# Antibody Fv variants against the bacterial protein Gsl3590

Target, Gsl3590: MMRIVEEALGCKWSLEILNQVRRGVHRPGALARSLDGLSTKVLNDRLGEFVRYGLLEKRSYPEIPPHVEYTLTDFGRRFVDVLDSIEQLQREVSDPEK

Starting Fv (H: heavy chain, L: light chain, each numbered sequentially): VH: QVQLQQPGAELVMPGASVKLSCKASGYDFTKFFIHWVKQRPGEGLEWIGEINTLTGRTNDNQKFKGKATLTVDKSSSTAYMQLSSLTSEDSAVYYCARTDDTPSSFDTMAYWGQGTSVTVSS VL: DIQMTQSPSSLSASLGGKVTITCKASQDILDFLAWYQHKPGKGPRLLIHYTDDLEPGIPSRFSGSGSGRDYSFSISNLEPVDIATYYCLQTYYLSTFGAGTKLELK

A model of the two together, with the target as the first chain:
Amino acid sequence: MMRIVEEALGCKWSLEILNQVRRGVHRPGALARSLDGLSTKVLNDRLGEFVRYGLLEKRSYPEIPPHVEYTLTDFGRRFVDVLDSIEQLQREVSDPEK
Amino acid sequence: QVQLQQPGAELVMPGASVKLSCKASGYDFTKFFIHWVKQRPGEGLEWIGEINTLTGRTNDNQKFKGKATLTVDKSSSTAYMQLSSLTSEDSAVYYCARTDDTPSSFDTMAYWGQGTSVTVSS
Amino acid sequence: DIQMTQSPSSLSASLGGKVTITCKASQDILDFLAWYQHKPGKGPRLLIHYTDDLEPGIPSRFSGSGSGRDYSFSISNLEPVDIATYYCLQTYYLSTFGAGTKLELK
């Protein structure tokens, strides 16, 4: 298994956070509110890992007040597409109708 | 072991430009941001900007726009800061720093170079 | 930009005592607050990240707390090696150092 997949899937929240970012939830406060039971510390740990591996980018906006957003990179979009395929295979194996 | 190597000193003339180097070793250069920090004699620390060493994208303190330009050379694991149109206000120690190992502090400076002392004089 | 107001600008304290330094941000910085120690002739040393998380190897007599806009840093059981200038740093939006607090022992 690739090291990036191991790191990305090593925490329950990883896929859920990436999916929220894909759906347009880009602000850290909004991400924290969108996932019940997700602590801010766990969120920030995951976001940092995703930036380190090049899956997300932290963008700074000089509005009033200033804010930040986390968005998928081109690599991040391709990575999530791969994860979607893996999840689909898992559902096919686990589906009682198989 | 993480190391950031900076030249000890640079003597430059007013109006000139200087390109400061920060050579990294002991880790995967593209996995961590590099930051630059200024300190004038007797003054506090002042953040200049950061560069994503993977993508080359920067975030800069507005005060240093037009003064400082951050770049990287991935092949030599070296970050650079060019200071332009030098004046006496630019005489300072300039540090480079790498971000922390802990992901939740990915934007926090943890490993520092020794600093380069820039002196602007004729 | 986010302004960081650090207080006090200087402190004198006794060996074995306790000091507290504060930083107030101009907006909520969501706990993205670090504390640094800086001694002359050396690069700064990261003590605490993310408000209250001690860096590896940093003694437990250093501590941080706070939330929102208001953050505190304390040193207990002061030792001679703690003579330094201390800085807060917000890293939520770009980065901003506080002005620093010079600590001296009586």
């Amino acid at each position: 298994m690739m090291r990036i997949v191991e790191e990305a899937l090593g925490c329950k929240w990883s896929l859920e956070i990436l999916n929220q970012v894909r759906r347009g939830v880009h602000r850290p406060g909004a991400l924290a509110r969108s996932l019940d039971g997700l602590s801010t510390k766990v969120l920030n740990d995951r976001l940092g890992e995703f930036v380190r591996y090049g899956l997300l980018e932290k963008r700074s906006y000089p509005e009033i007040p200033p804010h930040v957003e986390y968005t998928l990179t081109d690599f991040g979009r391709r990575f999530v597409d791969v994860l979607d395929s893996i999840e689909q295979l898992q559902r096919e194996v686990s589906d009682p109708e198989k | 072991q993480v190391q950031l190597q900076q030249p000890g000193a640079e003597l430059v003339m007013p109006g000139a430009s200087v390109k400061l180097s920060c050579k990294a070793s002991g880790y995967d250069f593209t996995k961590f941001f590099i930051h630059w920090v200024k300190q004038r004699p007797g003054e506090g620390l002042e953040w200049i900007g950061e560069i994503n060493t993977l993508t080359g994208r920067t975030n800069d303190n507005q005060k240093f726009k037009g003064k400082a330009t951050l770049t990287v050379d991935k092949s030599s694991s070296t970050a650079y800061m060019q200071l332009s149109s030098l004046t006496s206000e630019d005489s300072a120690v300039y540090y480079c720093a790498r971000t922390d190992d802990t992901p939740s502090s990915f934007d926090t400076m943890a490993y520092w170079g020794q600093g380069t002392s820039v002196t602007v004089s004729s | 930009d986010i302004q960081m107001t650090q207080s006090p600008s200087s402190l004198s304290a006794s060996l074995g005592g306790k000091v507290t330094i504060t930083c107030k941000a101009s907006q909520d910085i969501l706990d993205f607050l670090a504390w640094y120690q800086h001694k002359p002739g050396k690069g700064p040393r990261l003590l605490i990240h993310y408000t209250d998380d001690l860096e590896p190897g940093i003694p437990s007599r250093f501590s941080g707390s706070g939330s929102g806009r208001d953050y505190s840093f304390s040193i207990s059981n002061l030792e001679p090696v703690d003579i330094a200038t201390y800085y807060c740093l917000q890293t939520y939006y770009l980065s901003t150092f506080g002005a620093g607090t010079k600590l001296e022992l009586k």

All structures and binding changes described here are computed predictions, not laboratory measurements.

(1) The first variant combines H:p.Phe106Leu, L:p.Leu30Tyr and L:p.Phe32Lys, and the predicted effect is negative. In CDR-H3, H:Phe106 lies against target helix residues Gly48 and Val51; leucine keeps Gly48 but trades Val51 for Arg52. In CDR-L1, L:Tyr30 loses the leucine's contact with target Pro28, and L:Lys32 only grazes target Asn44, where the phenylalanine rested. H:Pro103 and H:Ser104 also lose helix contacts. Looser packing is a plausible cause, though no single mutation can be blamed. The starting design remains the incumbent.

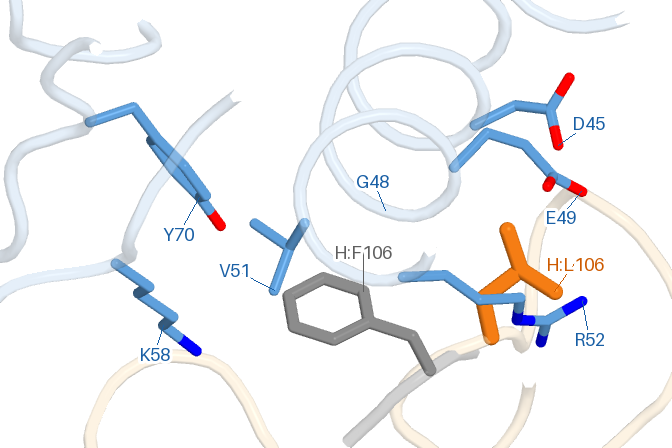
H:p.Phe106Leu is shown with target residues including Gly48, Val51 and Arg52, with the old side chain in gray, the new one in orange and the target's residues in blue. Only one of the repeated predictions is pictured each time, with dashes for its possible hydrogen bonds; the text follows the consensus of the predictions, so the two can differ.

(2) Pairing H:p.Phe106Val with L:p.Leu94Tyr has a negative predicted effect. The complex cannot be modelled with confidence, so the new contacts are unknown. Valine is short and branched, and may cover target Gly48 and Val51 less well than a phenyl ring. L:Leu94, in CDR-L3, has only marginal contact with target Ser60, and the contribution of its replacement cannot be separated. Neither mutation is retained.

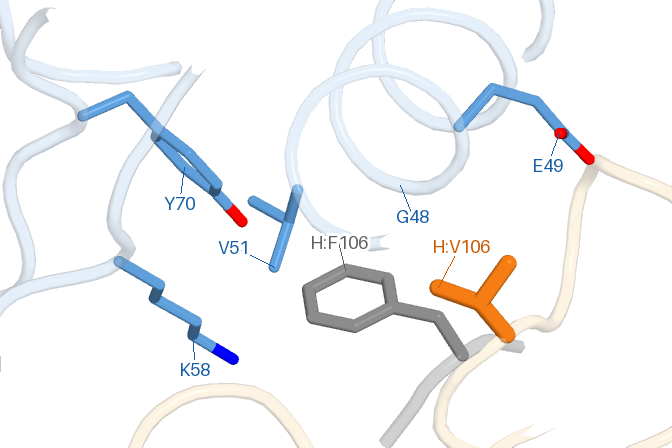
H:p.Phe106Val is shown with target residues including Gly48, Val51 and Tyr70.

(3) With H:p.Lys31Ala and H:p.Pro103Ser, the predicted effect is strongly negative. No reliable binding mode emerges. In the incumbent, H:Lys31 of CDR-H1 only brushes target Arg52 and Tyr53, whereas H:Pro103 of CDR-H3 sits on the helix at Asp45, Gly48 and Glu49. Proline restricts the backbone and offers a compact nonpolar ring, so its loss is the likelier cause, although this pair does not isolate it. The incumbent stands.

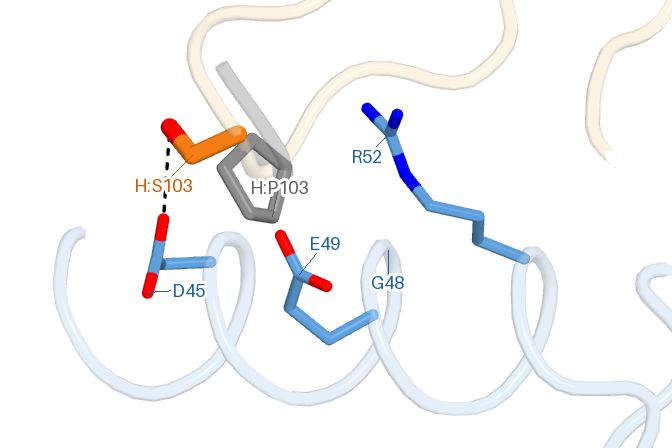
H:p.Pro103Ser is shown with target Asp45, Gly48, Glu49 and Arg52.

(4) H:p.Pro103Asp together with L:p.Asp53Ser gives a negative predicted effect. The placement of the Fv is again uncertain. Besides removing the proline ring, the first mutation would put a carboxylate near the acidic target residues Asp45 and Glu49. The second removes the charge with which L:Asp53, in CDR-L2, forms a salt bridge to target Lys41. Either could contribute, and both are discarded.

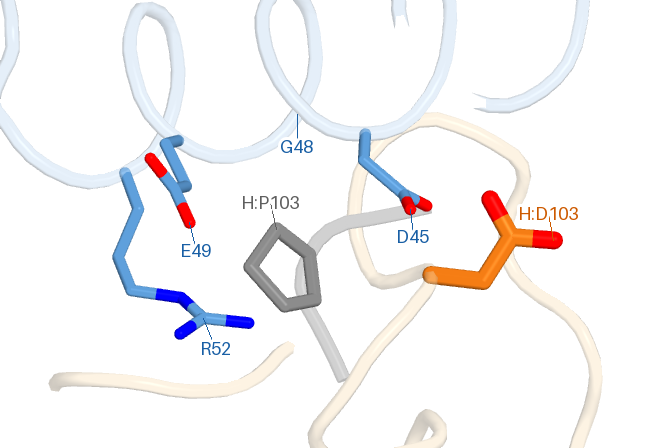
H:p.Pro103Asp is shown beside target Asp45, Gly48, Glu49 and Arg52.

(5) The single mutation L:p.Tyr92Trp is negative in its predicted effect. L:Tyr92, in CDR-L3, hydrogen-bonds through its backbone to target Lys58 and rests against Val68, both strand residues. Tryptophan preserves these interactions and also reaches target Pro28. Elsewhere, H:Arg57 comes close to the similarly charged target Arg59. The contacts do not clearly explain the decline, but they show that touching more of the target need not help. Tyrosine stays.

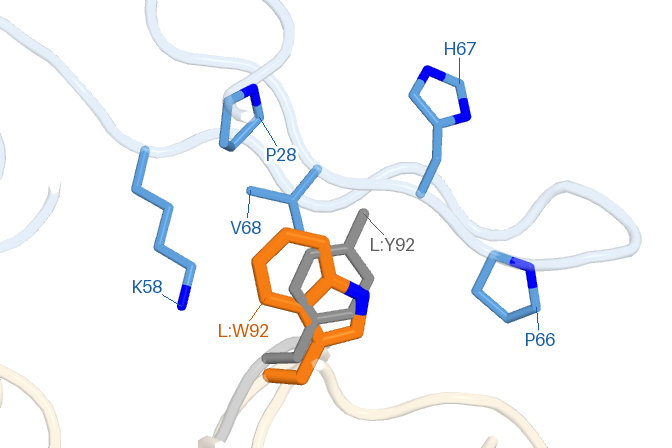
L:p.Tyr92Trp is shown with target residues including Pro28, Lys58 and Val68.

(6) Combining H:p.Pro103His, L:p.Thr91Phe and L:p.Tyr92Arg produces a large negative predicted effect. The model yields no dependable arrangement of the complex. In the incumbent, the backbones of L:Thr91 and L:Tyr92 both hydrogen-bond to target Lys58. A bulky ring and a positive charge could disturb this part of CDR-L3, while histidine replaces the proline lying on the target helix. The three influences cannot be disentangled, and the variant is dropped.

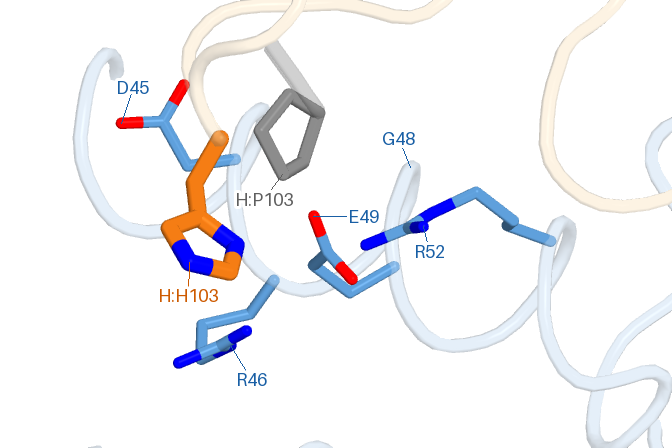
H:p.Pro103His is shown with target residues including Asp45, Gly48 and Glu49.

(7) For L:p.Tyr92Thr with L:p.Leu94Glu, the predicted effect is negative. Threonine makes only faint contact with target Lys58 and Val68, in place of the tyrosine's backbone hydrogen bond and packing, and L:Glu94 merely skims target Ser60 and Pro62. L:Phe32 gains target Thr40 and L:Tyr93 gains His67, but L:Tyr50 loses its hydrogen bond to Asn44, and CDR-H3 loses contacts with Asn44 and Gly48. This suggests that changes in CDR-L3 can unsettle the fit on the helix too. The incumbent is unchanged.

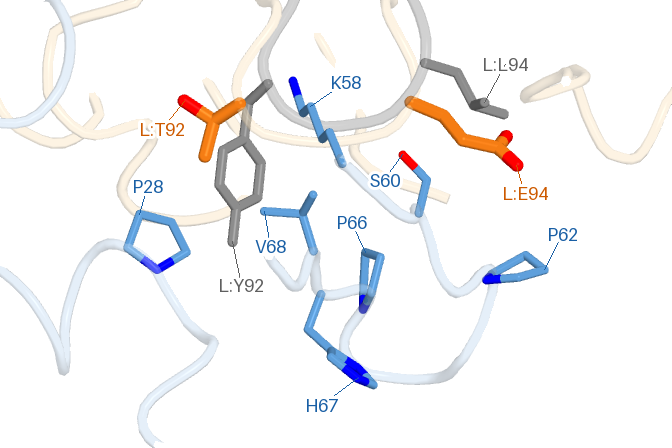
L:p.Tyr92Thr and L:p.Leu94Glu are shown with target residues including Lys58, Ser60, Pro62 and Val68.

(8) A strongly negative predicted effect follows from L:p.Tyr92Ala and L:p.Tyr93Arg. The Fv has no well-defined position on the target. In the incumbent, L:Tyr93 spreads across target Ser60, Tyr61, Pro62, Pro66 and Val68, a largely nonpolar patch of strand and loop. A charged arginine probably suits that surface poorly, and alanine removes the neighbouring ring at the same time. Neither is carried forward.

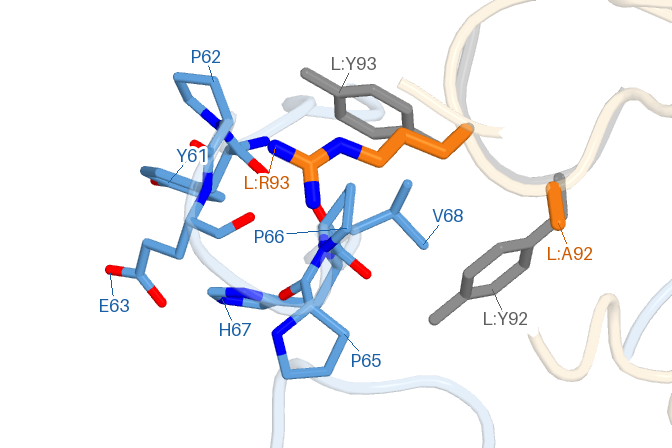
L:p.Tyr93Arg and L:p.Tyr92Ala, laid onto the incumbent's pose, are shown with target residues including Tyr61, Pro62, Pro66 and Val68.

(9) The variant carrying L:p.Tyr92Leu and L:p.Tyr93Phe shows a large negative predicted effect. Its binding mode is unresolved, although both replacements are hydrophobic and phenylalanine lacks only the tyrosine hydroxyl. Because the other substitutions of L:Tyr92 also accompany declines, losing that residue against target Val68 is a reasonable suspect, though L:Phe93 is not tested alone. The starting design is still the incumbent.

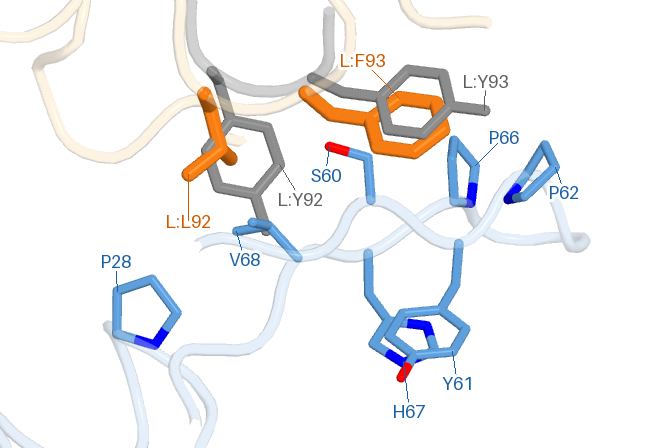
L:p.Tyr93Phe and L:p.Tyr92Leu are shown with target residues including Tyr61, Pro62, Pro66 and Val68.

(10) When H:p.Lys31Ala, H:p.Asp101Gly and H:p.Phe106Gly are combined, the predicted effect is strongly negative. No trustworthy model of the contacts results. Glycine at H:106 removes the ring that covers target Gly48 and Val51. Glycine at H:101 could in principle keep the backbone hydrogen bond to target Arg52, but two new glycines probably make CDR-H3 more flexible. The share due to each of the three mutations is unknown, and all are rejected.

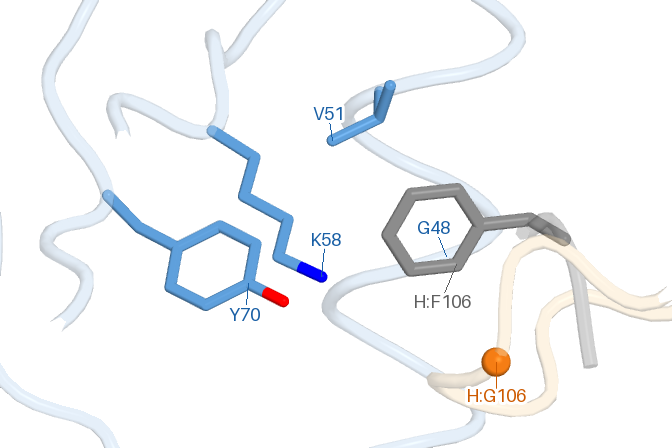
H:p.Phe106Gly, laid onto the incumbent's pose, is shown with target Gly48, Val51, Lys58 and Tyr70.

(11) On its own, H:p.Asp100His has a large positive predicted effect. This CDR-H3 position hydrogen-bonds to target Arg52 through its backbone both before and after the mutation. The only other change is that H:Arg57 approaches target Arg59, so the contacts do not explain the gain. Histidine may support the loop's conformation better, or it may help by removing a negative charge next to H:Asp101, but both ideas are conjecture. This variant becomes the incumbent.

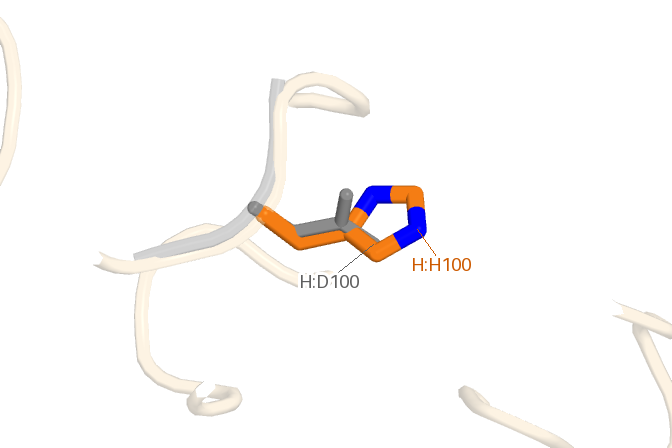
H:p.Asp100His is shown, with no target residue close enough to be drawn.

(12) Adding H:p.Pro103Glu, L:p.Phe32Leu and L:p.Tyr93Ile to the new incumbent has a negative predicted effect. H:Glu103 keeps contact with the helix and forms a salt bridge with target Arg52, but also brings its charge close to Asp45. L:Leu32 lies against target Asn44, as the phenylalanine does. L:Ile93 gives up target Ser60, Tyr61 and Pro62, keeps Pro66, and gains His67 and Val68. H:Asn59 adds hydrogen bonds to the target backbone at Lys58 and Ser60, and H:Phe106 reaches Tyr70, while L:Gln27 loses its bond to the Pro66 backbone. Loss of the proline, compounded by charge repulsion, may outweigh the gains. The variant is not adopted.

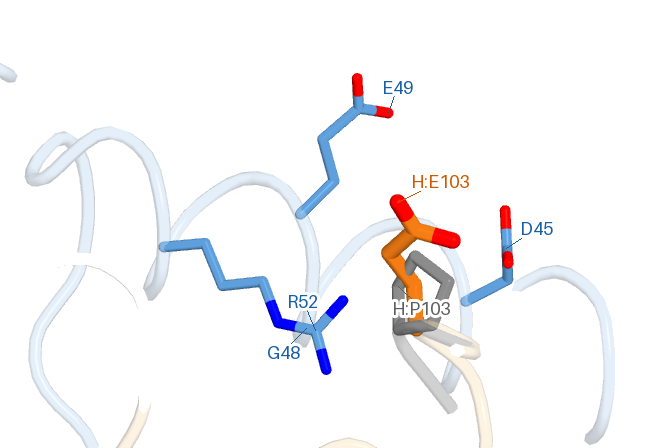
H:p.Pro103Glu is shown with target Asp45, Gly48, Glu49 and Arg52.

(13) For L:p.Phe32Leu, L:p.Tyr93Ile and L:p.Leu94Tyr together, the predicted effect is positive. L:Leu32 maintains contact with target Asn44, and L:Ile93 again shifts to Pro66, His67 and Val68. L:Tyr94 covers the vacated Ser60, Tyr61 and Pro62 and forms two hydrogen bonds with Ser60, which the leucine only grazes. H:Gln62 also gains target Pro62, while L:Leu30 and L:Tyr50 add contacts with Asn44. Positions L:93 and L:94 thus appear to divide the patch between them. This variant differs from variant 12 in both keeping H:Pro103 and adding L:Tyr94, so neither earns sole credit. All three mutations enter the incumbent.

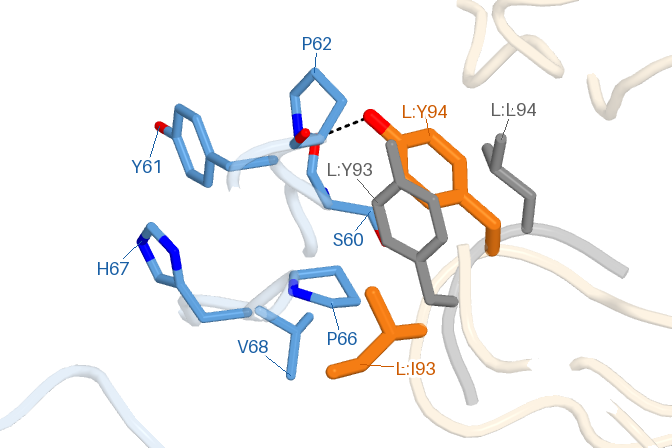
L:p.Tyr93Ile and L:p.Leu94Tyr are shown with target Ser60, Tyr61, Pro62, Pro66, His67 and Val68.

(14) H:p.Arg57Phe with H:p.Ser104Arg yields a positive predicted effect. In CDR-H2, H:Arg57 forms a salt bridge with target Glu57 but lies near the positive Arg59. Phenylalanine rests on both, giving up the bridge along with the likely repulsion, and H:Asn52 gains a hydrogen bond to Glu57. In CDR-H3, H:Arg104 keeps the serine's contacts with target Asn44 and Asp45 and adds a salt bridge and a backbone hydrogen bond to Asp45. It also reaches the like-charged target Lys41, whose bridge to L:Asp53 is lost. H:Lys31 now engages target Arg52 more closely. Better overall charge matching may explain the gain, though neither mutation is isolated. Both join the incumbent.

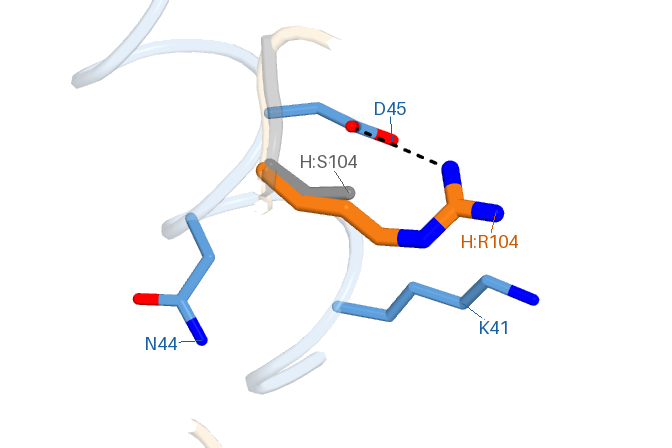
H:p.Ser104Arg is shown with target Lys41, Asn44 and Asp45.

(15) The predicted effect of H:p.Asp101Glu with L:p.Tyr94Thr is essentially neutral. H:Glu101 preserves both the charge and the backbone hydrogen bond to target Arg52. L:Thr94 loses the tyrosine's hydrogen bonds and packing, retaining only slight contact with target Ser60 and Pro62. However, the backbone of L:Ile93 gains hydrogen bonds to target Lys58 and Ser60, which may compensate. Tyrosine at L:94 therefore seems dispensable in this context. The incumbent is retained.

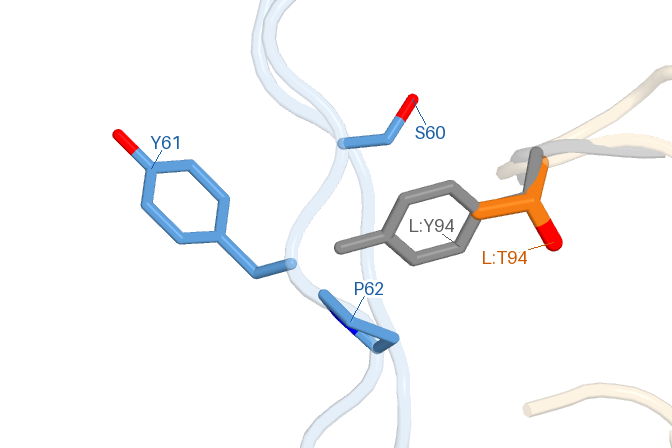
L:p.Tyr94Thr is shown with target Ser60, Tyr61 and Pro62.

The best design overall is variant 14, which carries H:p.Arg57Phe, H:p.Asp100His, H:p.Ser104Arg, L:p.Phe32Leu, L:p.Tyr93Ile and L:p.Leu94Tyr. Its interface is modelled with confidence, and its predicted improvement over the starting design is large.

Final Fv: VH: QVQLQQPGAELVMPGASVKLSCKASGYDFTKFFIHWVKQRPGEGLEWIGEINTLTGFTNDNQKFKGKATLTVDKSSSTAYMQLSSLTSEDSAVYYCARTHDTPRSFDTMAYWGQGTSVTVSS VL: DIQMTQSPSSLSASLGGKVTITCKASQDILDLLAWYQHKPGKGPRLLIHYTDDLEPGIPSRFSGSGSGRDYSFSISNLEPVDIATYYCLQTYIYSTFGAGTKLELK

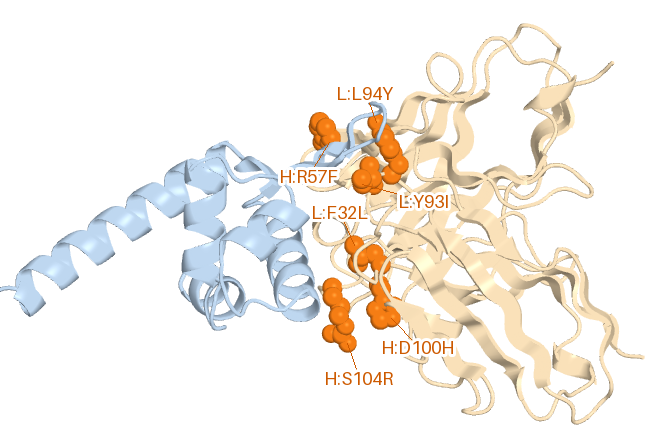
The whole final complex is shown with the target in pale blue, the binder in pale orange and the side chains that differ from the start as orange spheres.

Against Gsl3590, the predictions favor a binder that spans the helix from Lys41 to Arg52 and the adjacent strands and loop from Glu57 to Tyr70. On the helix, they favor a compact proline at H:103 and an aromatic ring at H:106 over target Gly48, with backbone hydrogen bonds from H:100 and H:101 to Arg52. Histidine at H:100 is the only individually demonstrated predicted gain. Arginine at H:104, facing target Asp45, is favored jointly with an uncharged ring at H:57 over Glu57 and Arg59.

On the strands and loop, the favored design holds target Lys58 with H:Asp107 and the backbones of L:91 and L:92, and keeps tyrosine at L:92. A hydrophobic residue at L:93 suits target Pro66 and Val68, while L:94 can take tyrosine or, in the one combination tested, threonine. Target Asn44 is met by L:Tyr50 and by leucine or phenylalanine at L:32.

The predictions argue against replacing H:Pro103, particularly with an acid beside target Asp45, against shrinking H:Phe106, and against either enlarging or reducing L:Tyr92. Of these cautions, only the one against tryptophan at L:92 rests on an isolated mutation.